The target is a phage transcriptional regulator from Enterobacterales, or possibly one domain of it. The site lies mostly on its helices and extends into the neighbouring loops.

Target sequence: MKHPAVERAIQIAGSQKSLAVAIGRPQSLISSWLNCKKKVSAKSVPEIVDLTNGEVLAHELRPDLPRVFPAPKD

The binder is a nanobody with three binding loops, CDR1 to CDR3, and it starts as: QVQLVESGGGLVQAGGSLRLSCAASGSISYIYRAGWYRQAPGKQRELVAVIFSNGRTDYADSVEGRSTISSDNAKNTVYLQLSSLKPEDTAVYYCNAIIRTSGPGGRVGEYWGQGTQVTVSS

Here is the predicted structure of the unmutated complex.
Amino acid sequence: MKHPAVERAIQIAGSQKSLAVAIGRPQSLISSWLNCKKKVSAKSVPEIVDLTNGEVLAHELRPDLPRVFPAPKD
Amino acid sequence: QVQLVESGGGLVQAGGSLRLSCAASGSISYIYRAGWYRQAPGKQRELVAVIFSNGRTDYADSVEGRSTISSDNAKNTVYLQLSSLKPEDTAVYYCNAIIRTSGPGGRVGEYWGQGTQVTVSS
Repeated sequence: MKHPAVERAIQIAGSQKSLAVAIGRPQSLISSWLNCKKKVSAKSVPEIVDLTNGEVLAHELRPDLPRVFPAPKD
Repeated sequence: QVQLVESGGGLVQAGGSLRLSCAASGSISYIYRAGWYRQAPGKQRELVAVIFSNGRTDYADSVEGRSTISSDNAKNTVYLQLSSLKPEDTAVYYCNAIIRTSGPGGRVGEYWGQGTQVTVSS
């Protein structure tokens, strides 16, 4: 099972390694997020949103935390 | 619709410097990643340098300390400054970018330039 928002972030960055470099995290952590072995680190959520210019949204990265990362309003 | 146009290649003596430019034109909404790859005769294409939209960069070990990638977002242009050039740097250099196109049907795509020859003589 793949995390669809992480997969989109990887595509935008070009690769798992590129995403890791772009957000300053180890590639192994990116892999663990992609395969749903670990949840996306909360501190990395805004970095991924900014890197992708909002193509990937915070609530998509951590749908389990809707009060911390709510879906955007109009 | 999106075109990457490289410039700045040519013949240079060992120890010299060169500045490559890549201008992106067309219906561009956002550039997520831009960079340079190179391919020497008989070798596989390799990453040289990349810059991300947040300003972070990555360099191949072979050019670390001798290269600087930068961008001018107002001009949709990325630059690669190469210094202390060696004959081993001789290659075709390709601009590469991941771009969201603007307008109806806009999408994220990967784009390549035509390549520019860099030749370093001893």

The site draws on two stretches of the target, Q11 to G24 and E47 to E55. Each design mutates the parent, meaning the best nanobody so far. All structures and binding effects here are computed, and none is measured in an experiment.

Q: Binder D58, in CDR2, rests against target V21. What does D to T at position 58 do?

A: The design scores below the parent and is dropped. Threonine still touches V21, so the contacts do not explain the decline.

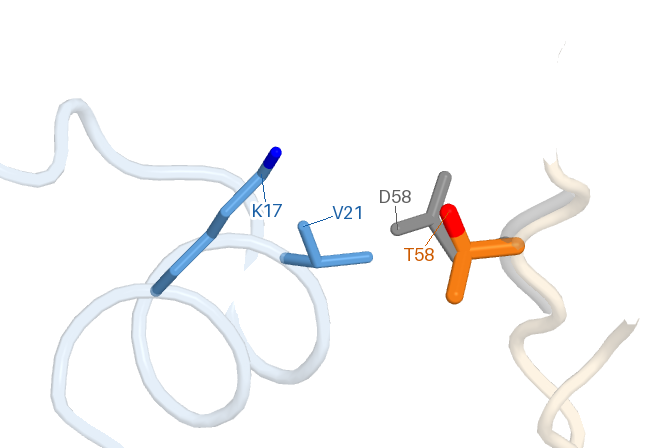
D to T at position 58, with the old side chain gray, the new one orange, and target K17 and V21 blue. In every panel, a dashed line is a polar contact in that particular model; some don't hold up in repeat predictions, and the text doesn't count them.

Q: Binder R100, in CDR3, lies against target E55 and forms a salt bridge with it. How does R to I at position 100 fare?

A: It is far less likely to bind, by the model, and no reliable pose emerges. Isoleucine cannot pair with glutamate's negative charge, which is the probable cause.

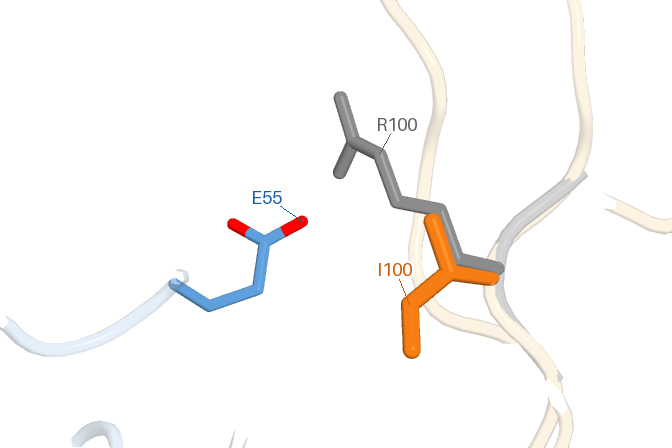
R to I at position 100, laid onto the parent's pose beside target E55.

Q: What about R to K at position 100, at that same salt bridge?

A: This design is predicted to bind better and becomes the parent. Lysine keeps both the packing and the bridge, although binder Y32 loses its hydrogen bond to target E55. The retained charge probably makes the swap tolerable, but the gain has no clear source.

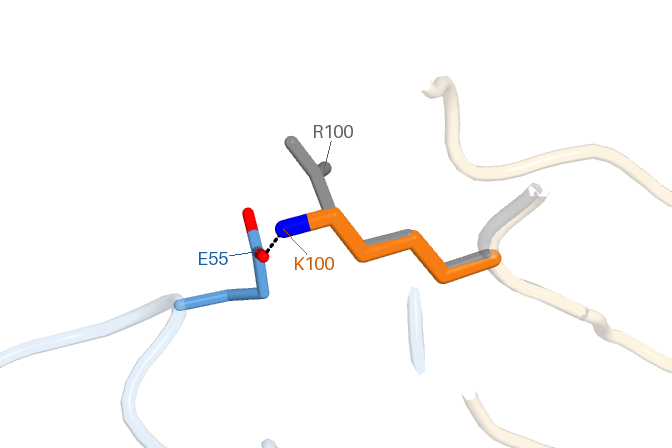
R to K at position 100, with target E55.

Q: Binder S53, in CDR2, hydrogen-bonds to the backbone of target L51. What follows from S to R at position 53?

A: Predicted binding is worse, so serine stays. Arginine finds no lasting contact, though binder R56 gains a bond to the backbone of target A22. A long, charged side chain may fit poorly here.

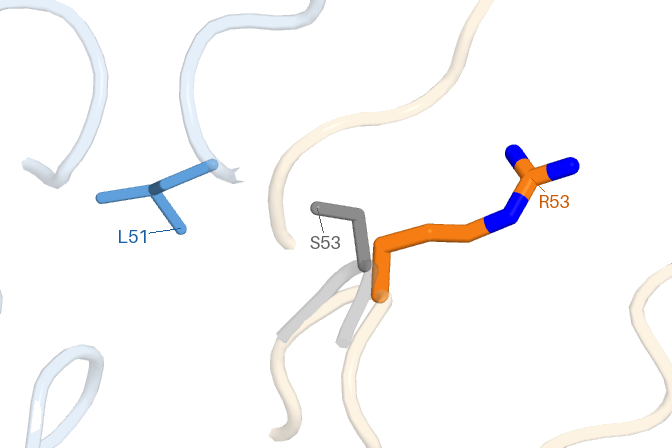
S to R at position 53, with target L51.

Q: Binder Y30 touches target N53, binder F52 covers target S18, V21 and A22, and binder R56 touches target A22 and bonds to the I23 backbone. What if Y to L at position 30, F to W at position 52 and R to K at position 56 come together?

A: The combination scores far below the parent, and the model cannot place it with confidence. No single mutation can be blamed, and none is kept.

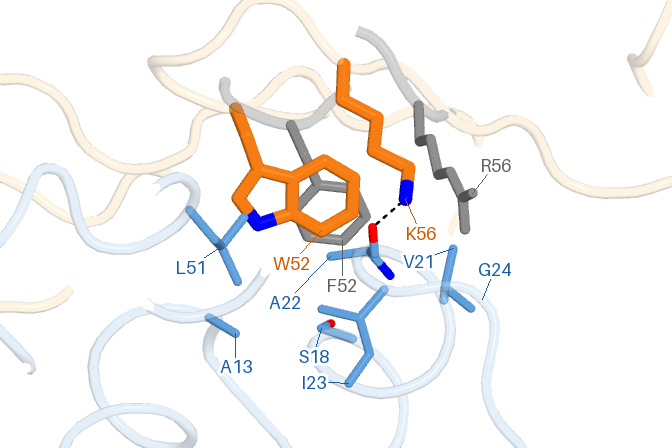
F to W at position 52 and R to K at position 56, near target S18, V21, A22 and I23.

Q: With Y30 of CDR1 still against target N53, what does Y to F at position 30 do?

A: It makes the nanobody more likely to bind, by the model, and is carried forward. Phenylalanine keeps the N53 contact, suggesting that the ring does the work and the hydroxyl is dispensable.

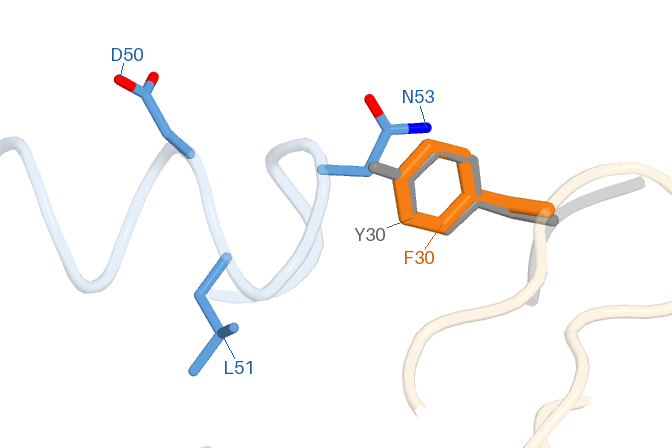
Y to F at position 30, with target D50, L51 and N53.

Q: Binder R33 bonds to the backbone of target A13, while binder D58 and I98 touch target V21 and I12 respectively. What comes of R to Y at position 33, D to S at position 58 and I to R at position 98?

A: The design scores above the parent, and all three mutations are kept. Y33 and S58 only graze the target. R98, in CDR3, hydrogen-bonds to the backbone of target Q11 and I12 and lies along I12, A13 and G14. Binder Y32 regains its bond to target E55, and binder N54 reaches target E47 and D50, while some packing is lost elsewhere. Arginine may suit the exposed carbonyls at a helix end, but this design does not isolate its effect.

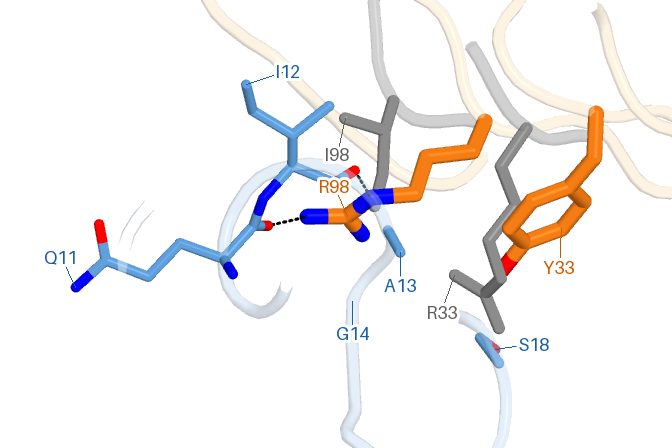
I to R at position 98 and R to Y at position 33, with target Q11 to G14 and S18.

Q: In this parent, binder S53 still bonds to the backbone of target L51. How does S to R at position 53 fare now?

A: It is predicted to bind far worse. Arginine merely brushes target D50 and L51, and binder N54 loses its hold on target E47 and L51. The long side chain seems to unsettle its neighbour.

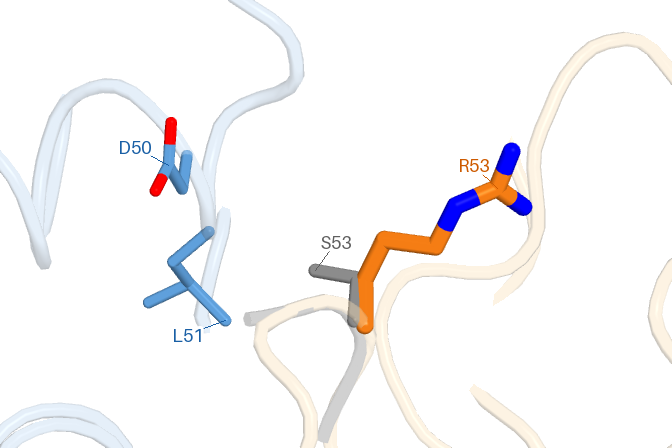
S to R at position 53, with target D50 and L51.

Q: Binder V108, in CDR3, only just reaches target I12. What happens with V to F at position 108?

A: The result scores far below the parent. Phenylalanine does settle against I12, but binder Y32 leaves target I12, T52 and E55 for A13 and L51. The added bulk apparently displaces a more valuable residue.

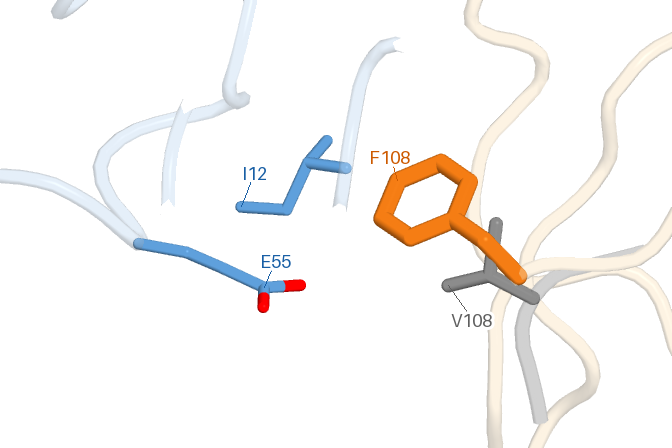
V to F at position 108, with target I12 and E55.

Q: Binder K100 forms a salt bridge with target E55. What does K to R at position 100 do in this parent?

A: The two designs score about level, and lysine stays. Arginine keeps the bridge, and binder Y32 adds packing against E55. Lysine's earlier advantage seems to depend on its surroundings, with positive charge the common requirement.

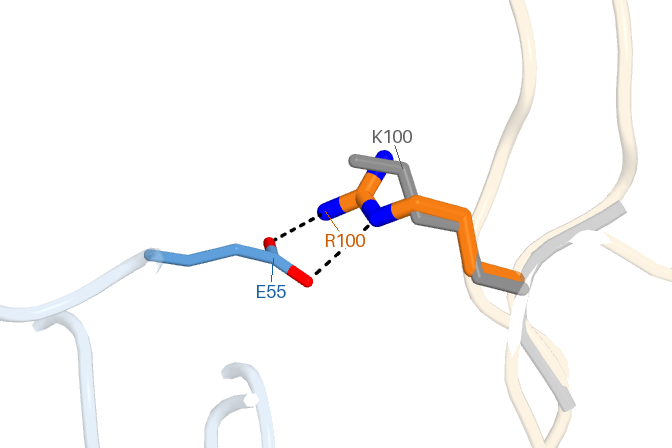
K to R at position 100, with target E55.

Q: Binder R98 bonds to the backbone of target Q11 and I12 and rests along I12 to G14. What about R to K at position 98?

A: By the model, this design is less likely to bind. Lysine keeps only the Q11 bond, and binder Y32 and N54 lose their bonds to target E55 and E47. Arginine's broad, flat tip probably supplies bonding and packing that charge alone cannot.

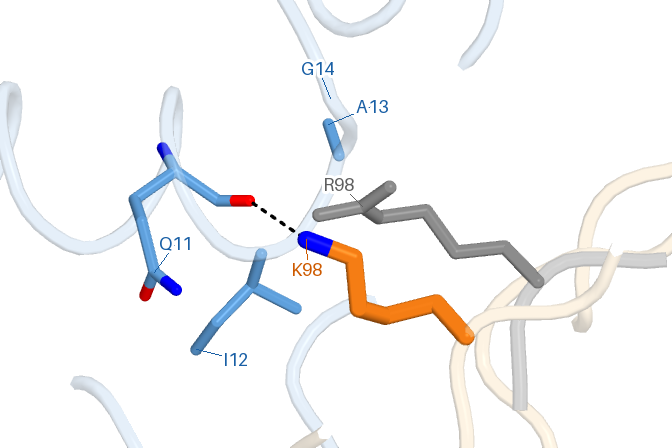
R to K at position 98, with target Q11, I12, A13 and G14.

Q: Binder F30 sits against target N53. What is the effect of F to L at position 30?

A: Predicted binding is far worse. Leucine still touches N53, while binder R98 loses its packing on target I12. These small shifts hardly explain so large a drop, though a flat ring may support the interface better than a branched chain.

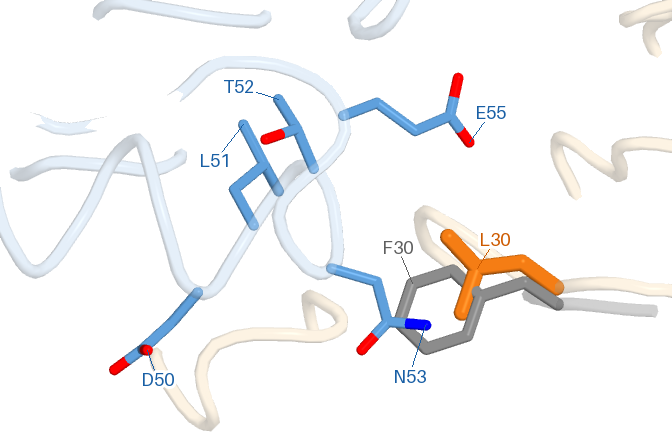
F to L at position 30, with target D50 to N53 and E55.

Q: Binder S53 has its hydrogen bond to the backbone of target L51. How does S to L at position 53 compare?

A: It is predicted to bind about as well, and the parent is unchanged. Leucine nestles against target L51 and N53. That packing plausibly offsets the lost bond, whereas arginine offers little in exchange.

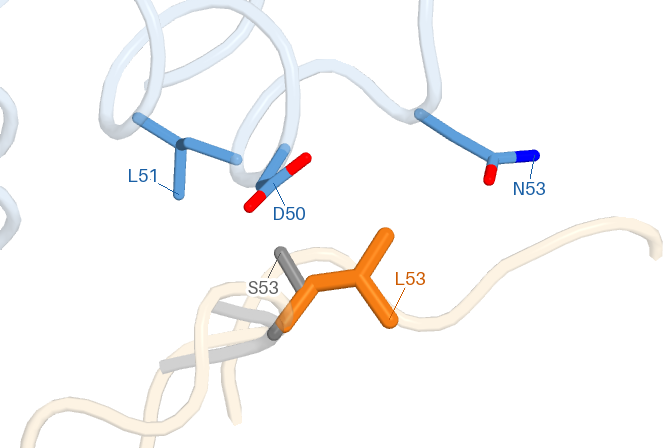
S to L at position 53, with target D50, L51 and N53.

Q: Binder N54, in CDR2, bonds to the backbone of target A22 and E47 and touches D50 and L51. What does N to F at position 54 bring?

A: This one scores below the parent. The ring keeps the packing but cannot make either bond, and binder S53 loses its bond to target L51. New contacts from binder Y33 apparently cannot replace an amide that links both stretches of the site.

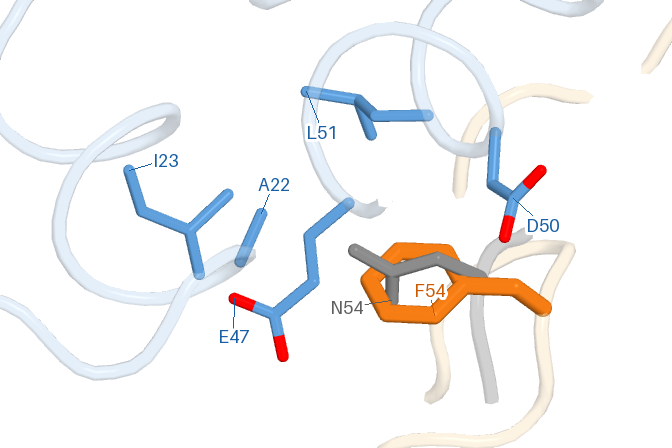
N to F at position 54, with target A22, I23, E47, D50 and L51.

Q: Binder F52, in CDR2, covers target V21, A22 and L51. What follows from F to L at position 52?

A: The design is far less likely to bind, by the model, and has no dependable pose. Leucine is also hydrophobic, so this patch probably needs the ring's size and shape.

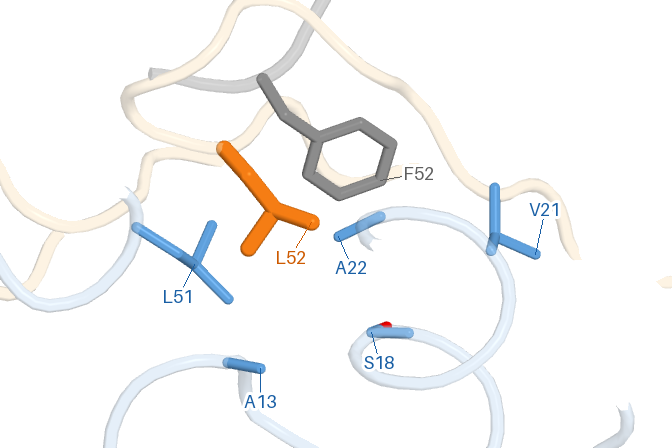
F to L at position 52, with target A13, S18, V21, A22 and L51.

Q: Binder Y32, in CDR1, touches target I12 and T52 and hydrogen-bonds to E55. What does Y to F at position 32 do?

A: It is predicted to bind worse. The ring keeps I12 but shifts to target A13, A22 and L51, and binder F52, S53 and N54 each lose a contact. The hydroxyl, unlike the one at position 30, likely holds its ring in place.

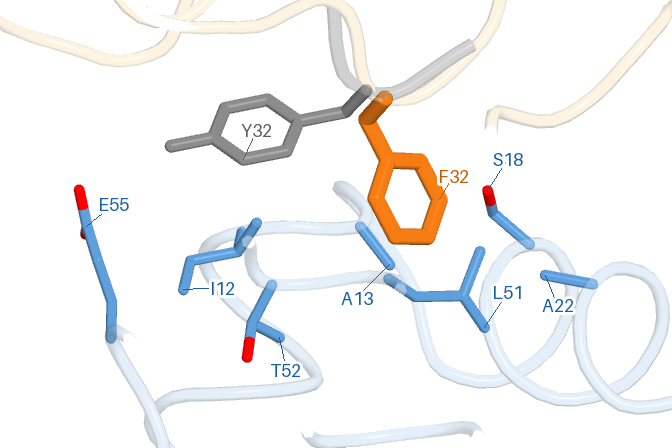
Y to F at position 32, near target I12, A13, A22, L51, T52 and E55.

Q: Binder F30 meets target N53, binder Y32 meets target I12, T52 and E55, and binder R98 runs along target Q11 to G14. What comes of F to I at position 30, Y to V at position 32 and R to S at position 98?

A: Together they score far below the parent, with no trustworthy pose. Losing both rings and the arginine probably removes too much of the interface, though their shares cannot be separated.

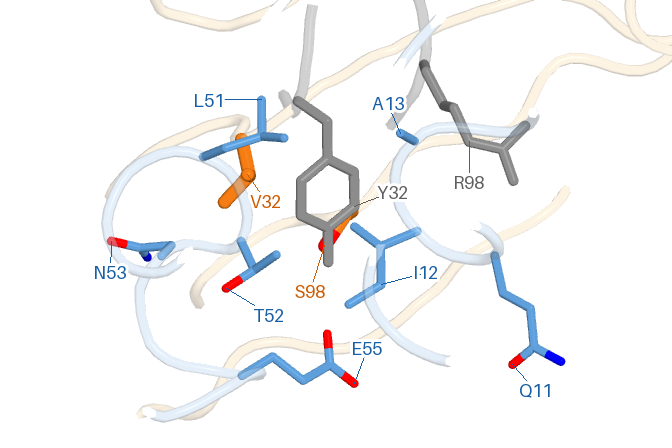
Y to V at position 32 and R to S at position 98, near target Q11, I12, A13, T52 and E55.

The best design carries Y to F at position 30, R to Y at position 33, D to S at position 58, I to R at position 98 and R to K at position 100. It is predicted to bind far better than the starting nanobody, and its interface is modelled with confidence.

Final sequence: QVQLVESGGGLVQAGGSLRLSCAASGSISFIYYAGWYRQAPGKQRELVAVIFSNGRTSYADSVEGRSTISSDNAKNTVYLQLSSLKPEDTAVYYCNARIKTSGPGGRVGEYWGQGTQVTVSS

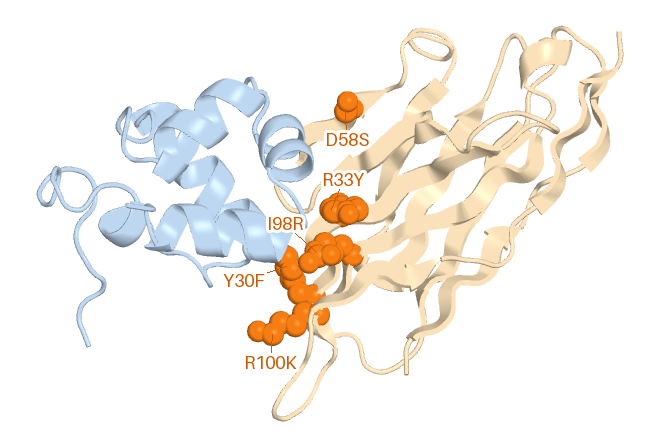
The final complex, with the target pale blue, the binder pale orange and the side chains that differ from the start as orange spheres.

Against this target, the predictions favor aromatic packing combined with hydrogen bonds to the target's backbone. The binder's rings are phenylalanine at 30 against target N53, tyrosine at 32 with its hydroxyl on target E55, and phenylalanine at 52 over target V21, A22 and L51. Asparagine at 54 and arginine at 98 are the preferred backbone partners. Binder R56 also bonds to the backbone and pairs with target E47, though it is never mutated alone. Position 100 favors lysine or arginine opposite target E55, and position 53 accepts serine or leucine.

The predictions argue against leucine in place of the rings at 30 or 52, arginine at 53, lysine at 98 and isoleucine at 100. They also disfavor phenylalanine where it removes hydrogen bonds, at 32 and 54, or where it appears to crowd out an existing contact, at 108.